Side-chain swaps in a minibinder against a Methanothrix plasmid stabilization protein

The target was a plasmid stabilization system protein from an unclassified Methanothrix.

Target sequence: MSYDVLLSDAVSDYLKSQDRSRQKDILKHLYEMKVDPFKGDVMRLKPPLQRLYRKRIGSDRLLFSIRGEDVYLELMGDRSQIHGLAKRLERNRG

Starting minibinder: MTEKQREILEELYVEIRELWLTVGDDGRKGPPGKDASLTIDVRPTDDGGIDVTVTIKNLNPRDYFRLLAKILDKIRELLKQ

Predicted complex (target, then binder):
């Protein structure tokens, strides 16, 4: 069973800001997530962020959540940015 | 799924997603507005073919036509291989 991969505006903006080589690499990993979102270097975040998973794509980190057959790509950034982005995401859900 | 099927499915998915980033890119517009959405479902078939479904919502009619023309061109490029 495949998933619908849904990109937030933040992830779309991040992807657009990357050069073509990185865009293509990231997009190949998104295809992989349609088949198996947990393949590769994926881990669940610790509380209070436990609804989120983190996937490593080279130097990039992708935060996503899953609801049913939908994979929601919530945030993306390099290693140095992702922790601050995750905290901001959870603060804004409230 | 054959390796050839996998390569075609991956490339088609990647190319359609890349085209989405450029929709409305006629000199004054960025990607589609925040209400527009794109869903791509690509699957191999048992007979060695592929099934492709692209769902586009809330895109203005002119951008739909432009995007569909580009997608068809990419498919034609892939079939030449």
């Amino acid at each position: 069973m495949s998933y619908d991969v849904l990109l937030s505006d933040a992830v779309s903006d991040y992807l657009k800001s990357q050069d073509r080589s990185r865009q293509k690499d990231i997009l190949k990993h998104l295809y992989e997530m349609k088949v198996d979102p947990f393949k590769g270097d994926v881990m669940r975040l610790k509380p209070p962020l436990q609804r989120l998973y983190r996937k490593r794509i080279g130097s990039d980190r992708l935060l996503f959540s899953i609801r049913g057959e939908d994979v929601y790509l919530e945030l993306m950034g390099d290693r140095s940015q992702i922790h601050g982005l995750a905290k901001r995401l959870e603060r804004n859900r409230g | 799924m054959t390796e050839k099927q996998r390569e075609i499915l991956e490339e088609l998915y990647v190319e359609i997603r890349e085209l989405w980033l450029t929709v409305g890119d006629d000199g004054r517009k960025g990607p589609p507005g925040k209400d527009a959405s794109l869903t791509i479902d690509v699957r191999p078939t048992d007979d060695g073919g592929i099934d492709v479904t692209v769902t586009i919502k809330n895109l203005n009619p002119r951008d739909y036509f432009r995007l569909l023309a580009k997608i068809l061109d990419k498919i034609r490029e892939l079939l030449k291989q």

All structures and binding effects here were computed, and none was measured.

Design 1. Y13M+P31Y+D41Q altered the binder's first helix, a loop and its first strand. Tyr13 had packed against the target's Leu30, Tyr31 and Lys34, Pro31 against its Lys16, and Asp41 had grazed its Ser2 and Lys34. The predicted grip on the target loosened. No reliable pose emerged; losing the broad Tyr13 ring was one possible cause.

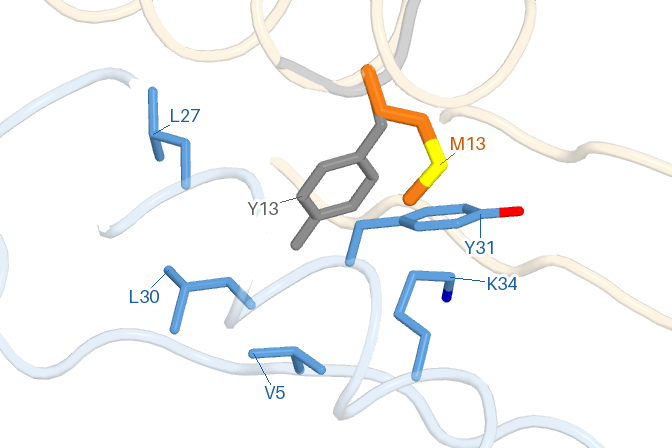
Y13M overlaid on the earlier pose near target Leu30, Tyr31 and Lys34, with the old side chain gray, the new one orange and target residues blue. Each close-up shows one of several predicted models, with close polar atoms joined by dashes; a bond that most other predictions lack is treated as absent in the text.

Design 2. D25K reversed the charge of a binder loop residue with no steady target contact. The change seemed to do nothing to predicted binding, and the starting design remained the current lead. Lysine found no lasting partner either, which probably explained the tie.

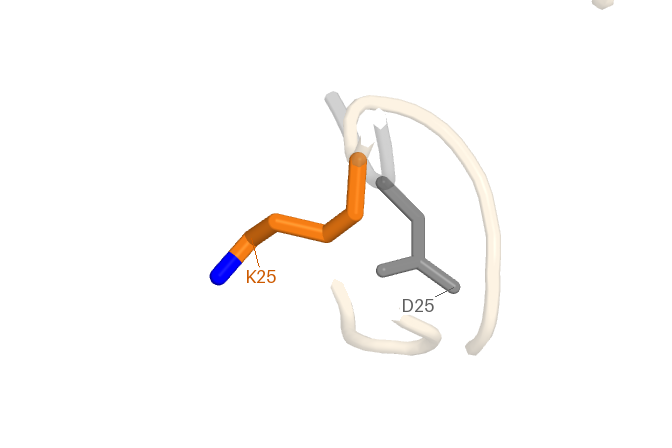
D25K, with no target residue close enough to draw.

Design 3. L9V+Y13M changed binder helix residues that both rested on target Tyr31, with Tyr13 also reaching Leu30 and Lys34. With these swaps, modelled affinity fell. The pose was uncertain. Y13M had again appeared in a weaker design, though never alone.

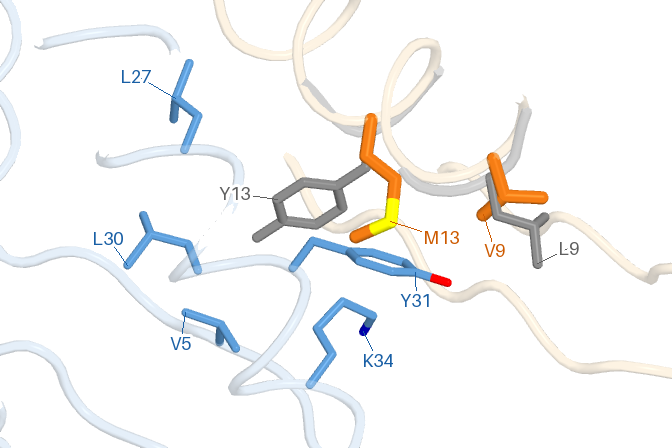
L9V+Y13M overlaid on the earlier pose near target Leu30, Tyr31 and Lys34.

Design 4. D41E+R43L lay in the binder's first strand, where Asp41 brushed target Ser2 and Lys34 and Arg43 had no regular partner. The predicted affinity trailed that of the current lead. The binder could not be placed reliably, and such sparse original contacts offered no explanation.

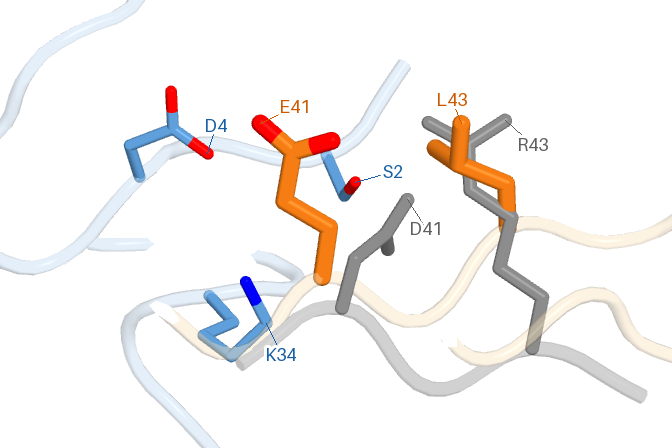
D41E+R43L overlaid on the earlier pose near target Ser2, Asp4 and Lys34.

Design 5. In E10R+L21V+I40Q, binder Glu10 had lain against target Lys28 and Tyr31, Leu21 against Leu15 and Gln23, and Ile40 had made a backbone hydrogen bond to Lys34. The variant's computed grip loosened. No trustworthy pose resulted. Arginine beside target Lys28 might have been repelled, or the shorter valine might have left a gap.

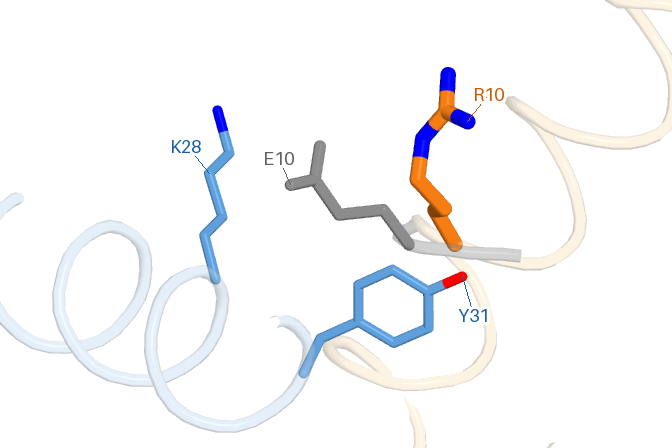
E10R overlaid on the earlier pose near target Lys28 and Tyr31.

Design 6. L9A+E18Y replaced the binder's Leu9, packed on target Tyr31, and Glu18, salt-bridged to target Arg20. The change seemed to help predicted binding, and this became the current lead. Ala9 only skimmed Tyr31, while Tyr18 lay against target Arg20 and Lys24. Aromatic rings suit the long stems of basic side chains, which may have outweighed the lost salt bridge.

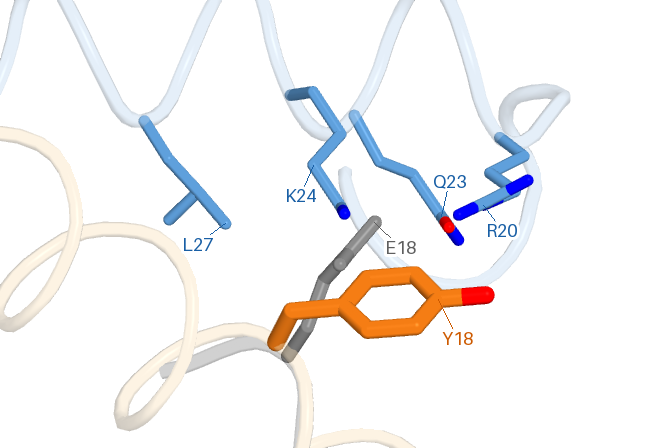
E18Y beside target Arg20, Gln23, Lys24 and Leu27.

Design 7. A9F+I40W put large rings at binder positions that had lightly touched target Tyr31 and Lys34, respectively. With this pair, predicted affinity fell sharply. No dependable pose was found; either ring may have been too bulky.

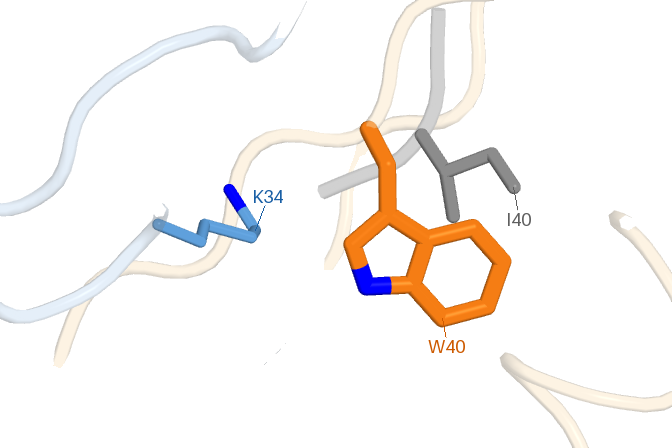
I40W overlaid on the earlier pose near target Lys34.

Design 8. E10A+Y18F trimmed binder Glu10, which packed on target Tyr31, and removed the hydroxyl from Tyr18, which packed on target Arg20 and Lys24. The modelled affinity trailed far behind that of the current lead. The pose was unresolved. Both swaps removed polar groups near a basic surface, which may have mattered.

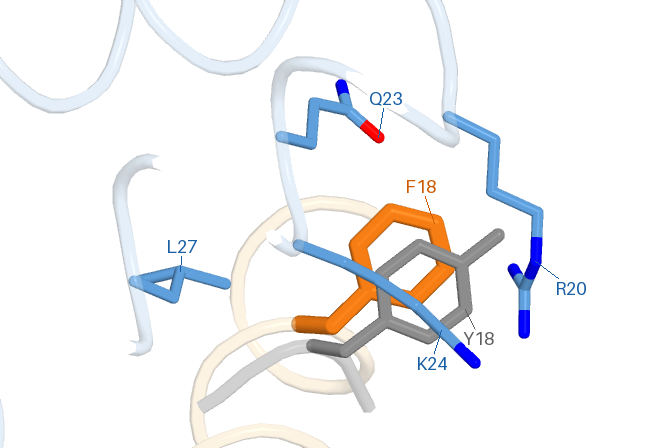
Y18F with target Arg20, Gln23, Lys24 and Leu27.

Design 9. T39V+I40V changed neighbors in the binder's first strand: Thr39 had grazed target Asp4 and Leu6, and Ile40 target Lys34. The predicted grip tightened, making this the current lead. Val39 packed on Asp4, while Val40 still only brushed Lys34. Valine favors strands, so the pair may have steadied this edge of the interface.

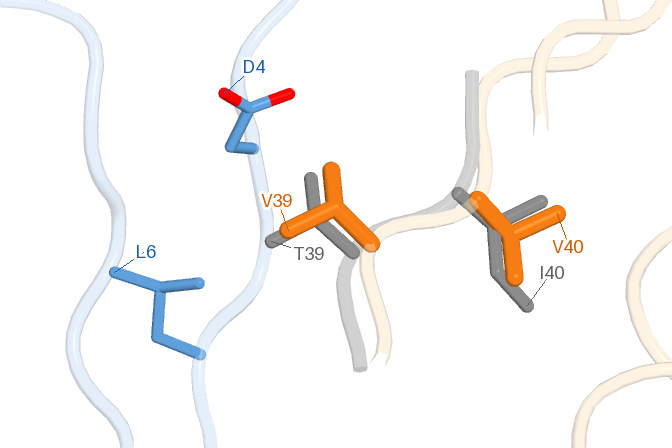
T39V+I40V beside target Asp4 and Leu6.

Design 10. Y13L+L21F exchanged binder Tyr13, set against target Leu30, Tyr31 and Lys34, and Leu21, set against target Leu15 and Gln23. The change seemed to hurt computed binding badly. The binder had no convincing placement. Leucine, like methionine, may have been a poor substitute for the tyrosine ring, though Phe21 could also have contributed.

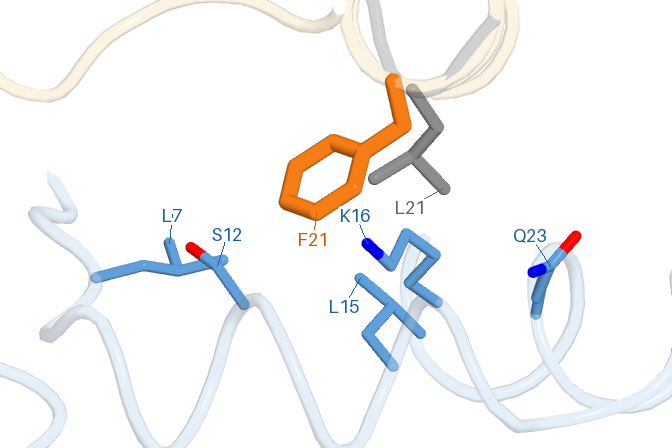
L21F overlaid on the earlier pose near target Leu15, Lys16 and Gln23.

Design 11. R43T+I50V replaced binder Arg43, now near the like-charged target Lys34, and Ile50, a second-strand residue without steady target contact. With these swaps, predicted affinity stayed about where it was, and neither was kept. Thr43 grazed Lys34 and Val50 made no lasting contact, suggesting that the repulsion had cost little.

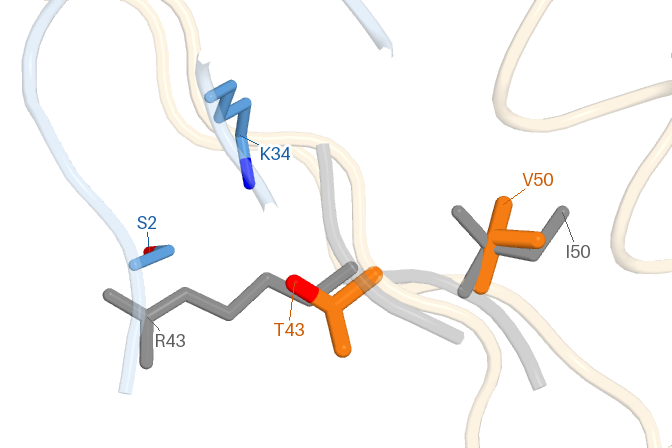
R43T+I50V with target Ser2 and Lys34.

Design 12. In R17M+V42F, binder Arg17 had hydrogen-bonded to the backbone of target Val5 and packed on Leu27, while Val42 had only skimmed target Tyr31 and Lys34. The predicted affinity exceeded that of the current lead, which this design replaced. Met17 packed on target Leu7 and Leu27, and Phe42 on Tyr31, so better hydrophobic contact was the likely reason. The pose also shifted: binder Ala9 settled on target Tyr31, Glu15 switched its salt bridge from Lys24 to Arg20, and Leu21 traded Gln23 for Ser12.

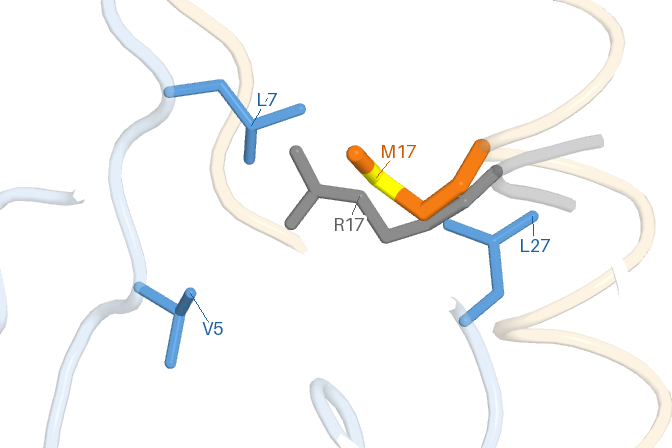
R17M among target Val5, Leu7 and Leu27.

Design 13. L21F+D41E enlarged binder Leu21, which touched target Ser12, Leu15 and Lys16, and Asp41, which salt-bridged to target Lys34 but sat near the like-charged Asp4. The modelled grip loosened. Phe21 reached target Leu15, Lys16, Gln23 and Leu27, while Glu41 lost the salt bridge and stayed near Asp4. Repulsion without compensation may have been the cost, although the ring could also have fitted poorly.

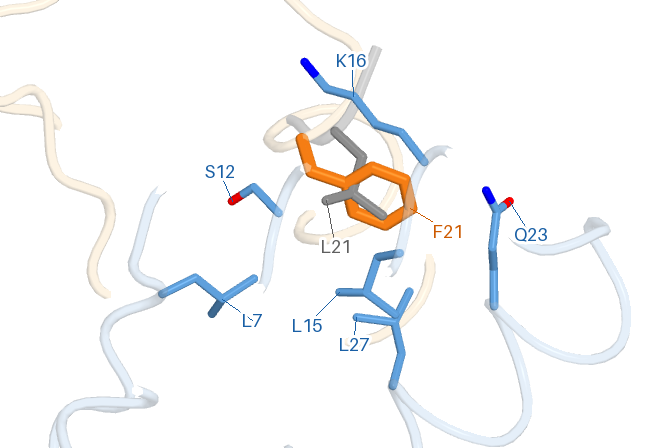
L21F among target Leu15, Lys16, Gln23 and Leu27.

Design 14. P32V+G33P+D41N changed two binder loop residues without steady target contacts, along with Asp41, still between target Asp4 and Lys34. The change seemed to help predicted binding, giving a new current lead. Asn41 hydrogen-bonded to both, plausibly because a neutral amide can serve opposite charges. Val32 packed on target Ser12 and Lys16 and made a backbone hydrogen bond to Asp13, while Pro33 grazed Asp9. Binder Leu21 and Gly30 gained backbone hydrogen bonds to target Lys16, and Tyr13 reached Leu27, though the Glu15 salt bridge disappeared. Loop and strand may both have contributed.

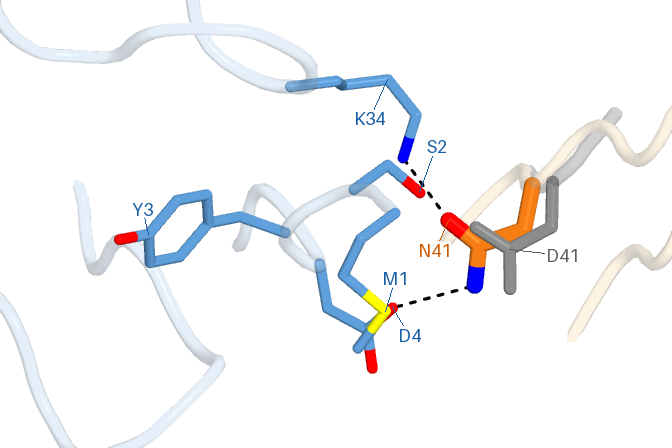
D41N beside target Asp4 and Lys34.

Design 15. L38F enlarged a binder strand residue that just reached target Val5. With L38F, computed affinity stayed roughly level, and the swap was dropped. Phe38 touched Val5 just as lightly. Changes elsewhere may have cancelled out: binder Glu15 regained target Arg20, for example, while Tyr18 lost Lys24 and Leu27.

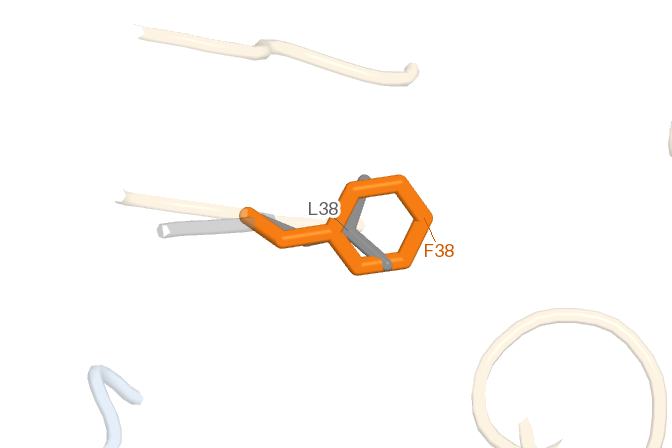
L38F, with no target residue within drawing range.

Design 16. L78I altered a residue in the binder's second helix that had no regular target contact. The predicted affinity exceeded that of the current lead, and the swap was kept. Ile78 had no steady target partner either, so the contacts did not explain the gain.

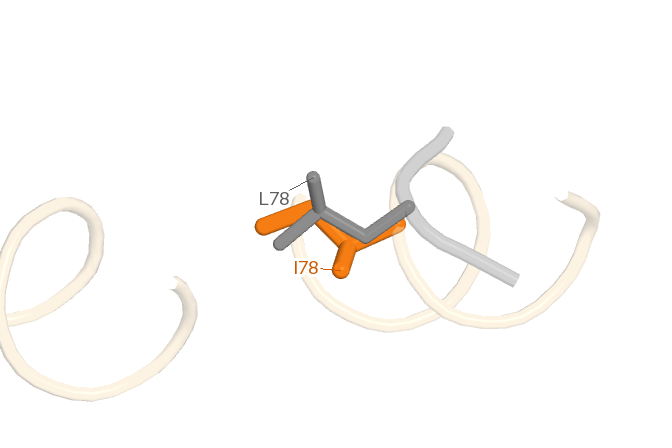
L78I, with no target residue near enough to show.

Design 17. A9P+N41I replaced binder Ala9, packed on target Tyr31, and Asn41, hydrogen-bonded to target Asp4 and Lys34. The predicted grip loosened greatly. No credible pose remained. Proline tends to disrupt helices and isoleucine's side chain cannot hydrogen-bond, so either could have been responsible.

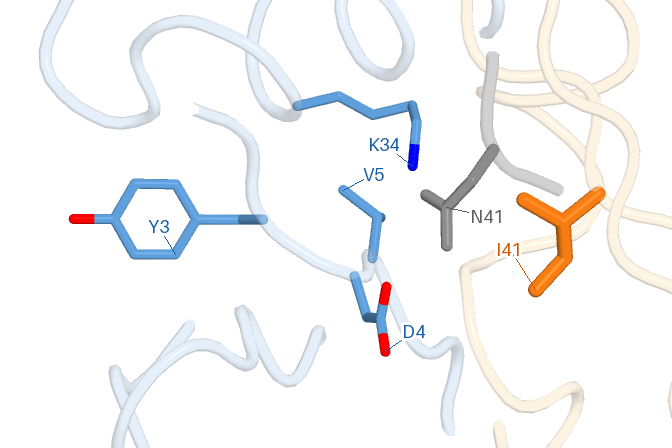
N41I overlaid on the earlier pose near target Asp4 and Lys34.

Design 18. In M1F+V14F+K29E, binder Met1 had brushed target Tyr31, Val14 had packed on Leu27, and Lys29 had rested on Lys16 and hydrogen-bonded to its backbone. The change seemed to hurt modelled binding severely. Phe1 had no steady contact, Phe14 pressed on target Arg20, Lys24 and Leu27, and Glu29 scarcely reached Lys16. Binder Leu21 also lost target Lys16, and Glu10 lost Lys28. The ring at 14 may have wedged the helix away, or Glu29 may have released the loop.

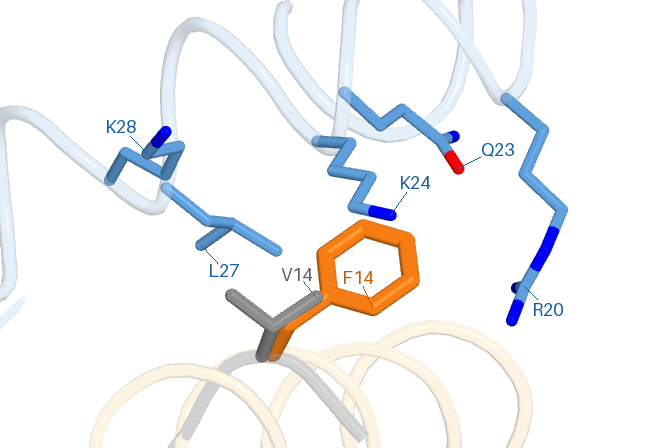
V14F among target Arg20, Lys24 and Leu27.

Design 16 was the best overall, carrying L9A+R17M+E18Y+P32V+G33P+T39V+I40V+D41N+V42F+L78I. It was predicted to bind far better than the start, through a confidently modelled interface.

Final sequence: MTEKQREIAEELYVEIMYLWLTVGDDGRKGPVPKDASLVVNFRPTDDGGIDVTVTIKNLNPRDYFRLLAKILDKIREILKQ

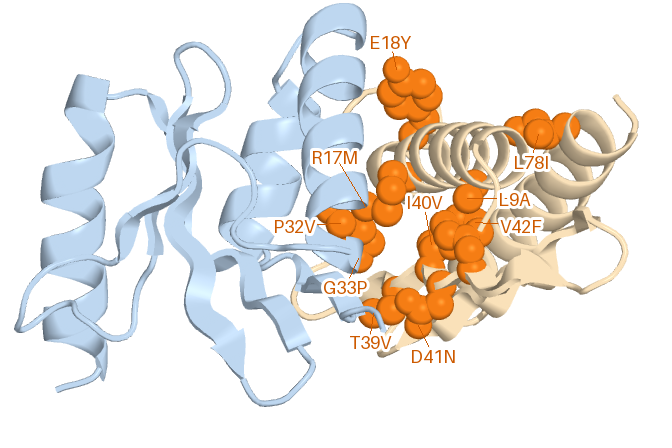
The final complex, with the target pale blue, the binder pale orange and side chains differing from the start as orange spheres.

The predictions favored covering the target's Leu7, Leu27, Leu30 and Tyr31 with hydrophobic and aromatic binder side chains: Tyr13, Met17 and Phe42, flanked by small Ala9 and Val14. They favored Glu10 against target Lys28 and Tyr31, Tyr18 across Arg20 and Lys24, and Leu21 against Leu15 and Lys16. In the binder's loop, they favored Lys29 and Gly30 hydrogen-bonded to target Lys16, with Val32 by Ser12 and Asp13. Along its strand, they favored valines at 39 and 40 and the neutral, polar Asn41 between target Asp4 and Lys34.

They disfavored designs that removed the ring at binder position 13, put large rings at 9, 14, 21 or 40, placed proline at 9, replaced Glu10, or put glutamate, glutamine or isoleucine at 41. All of those swaps came in combinations, so their individual effects remained inferences.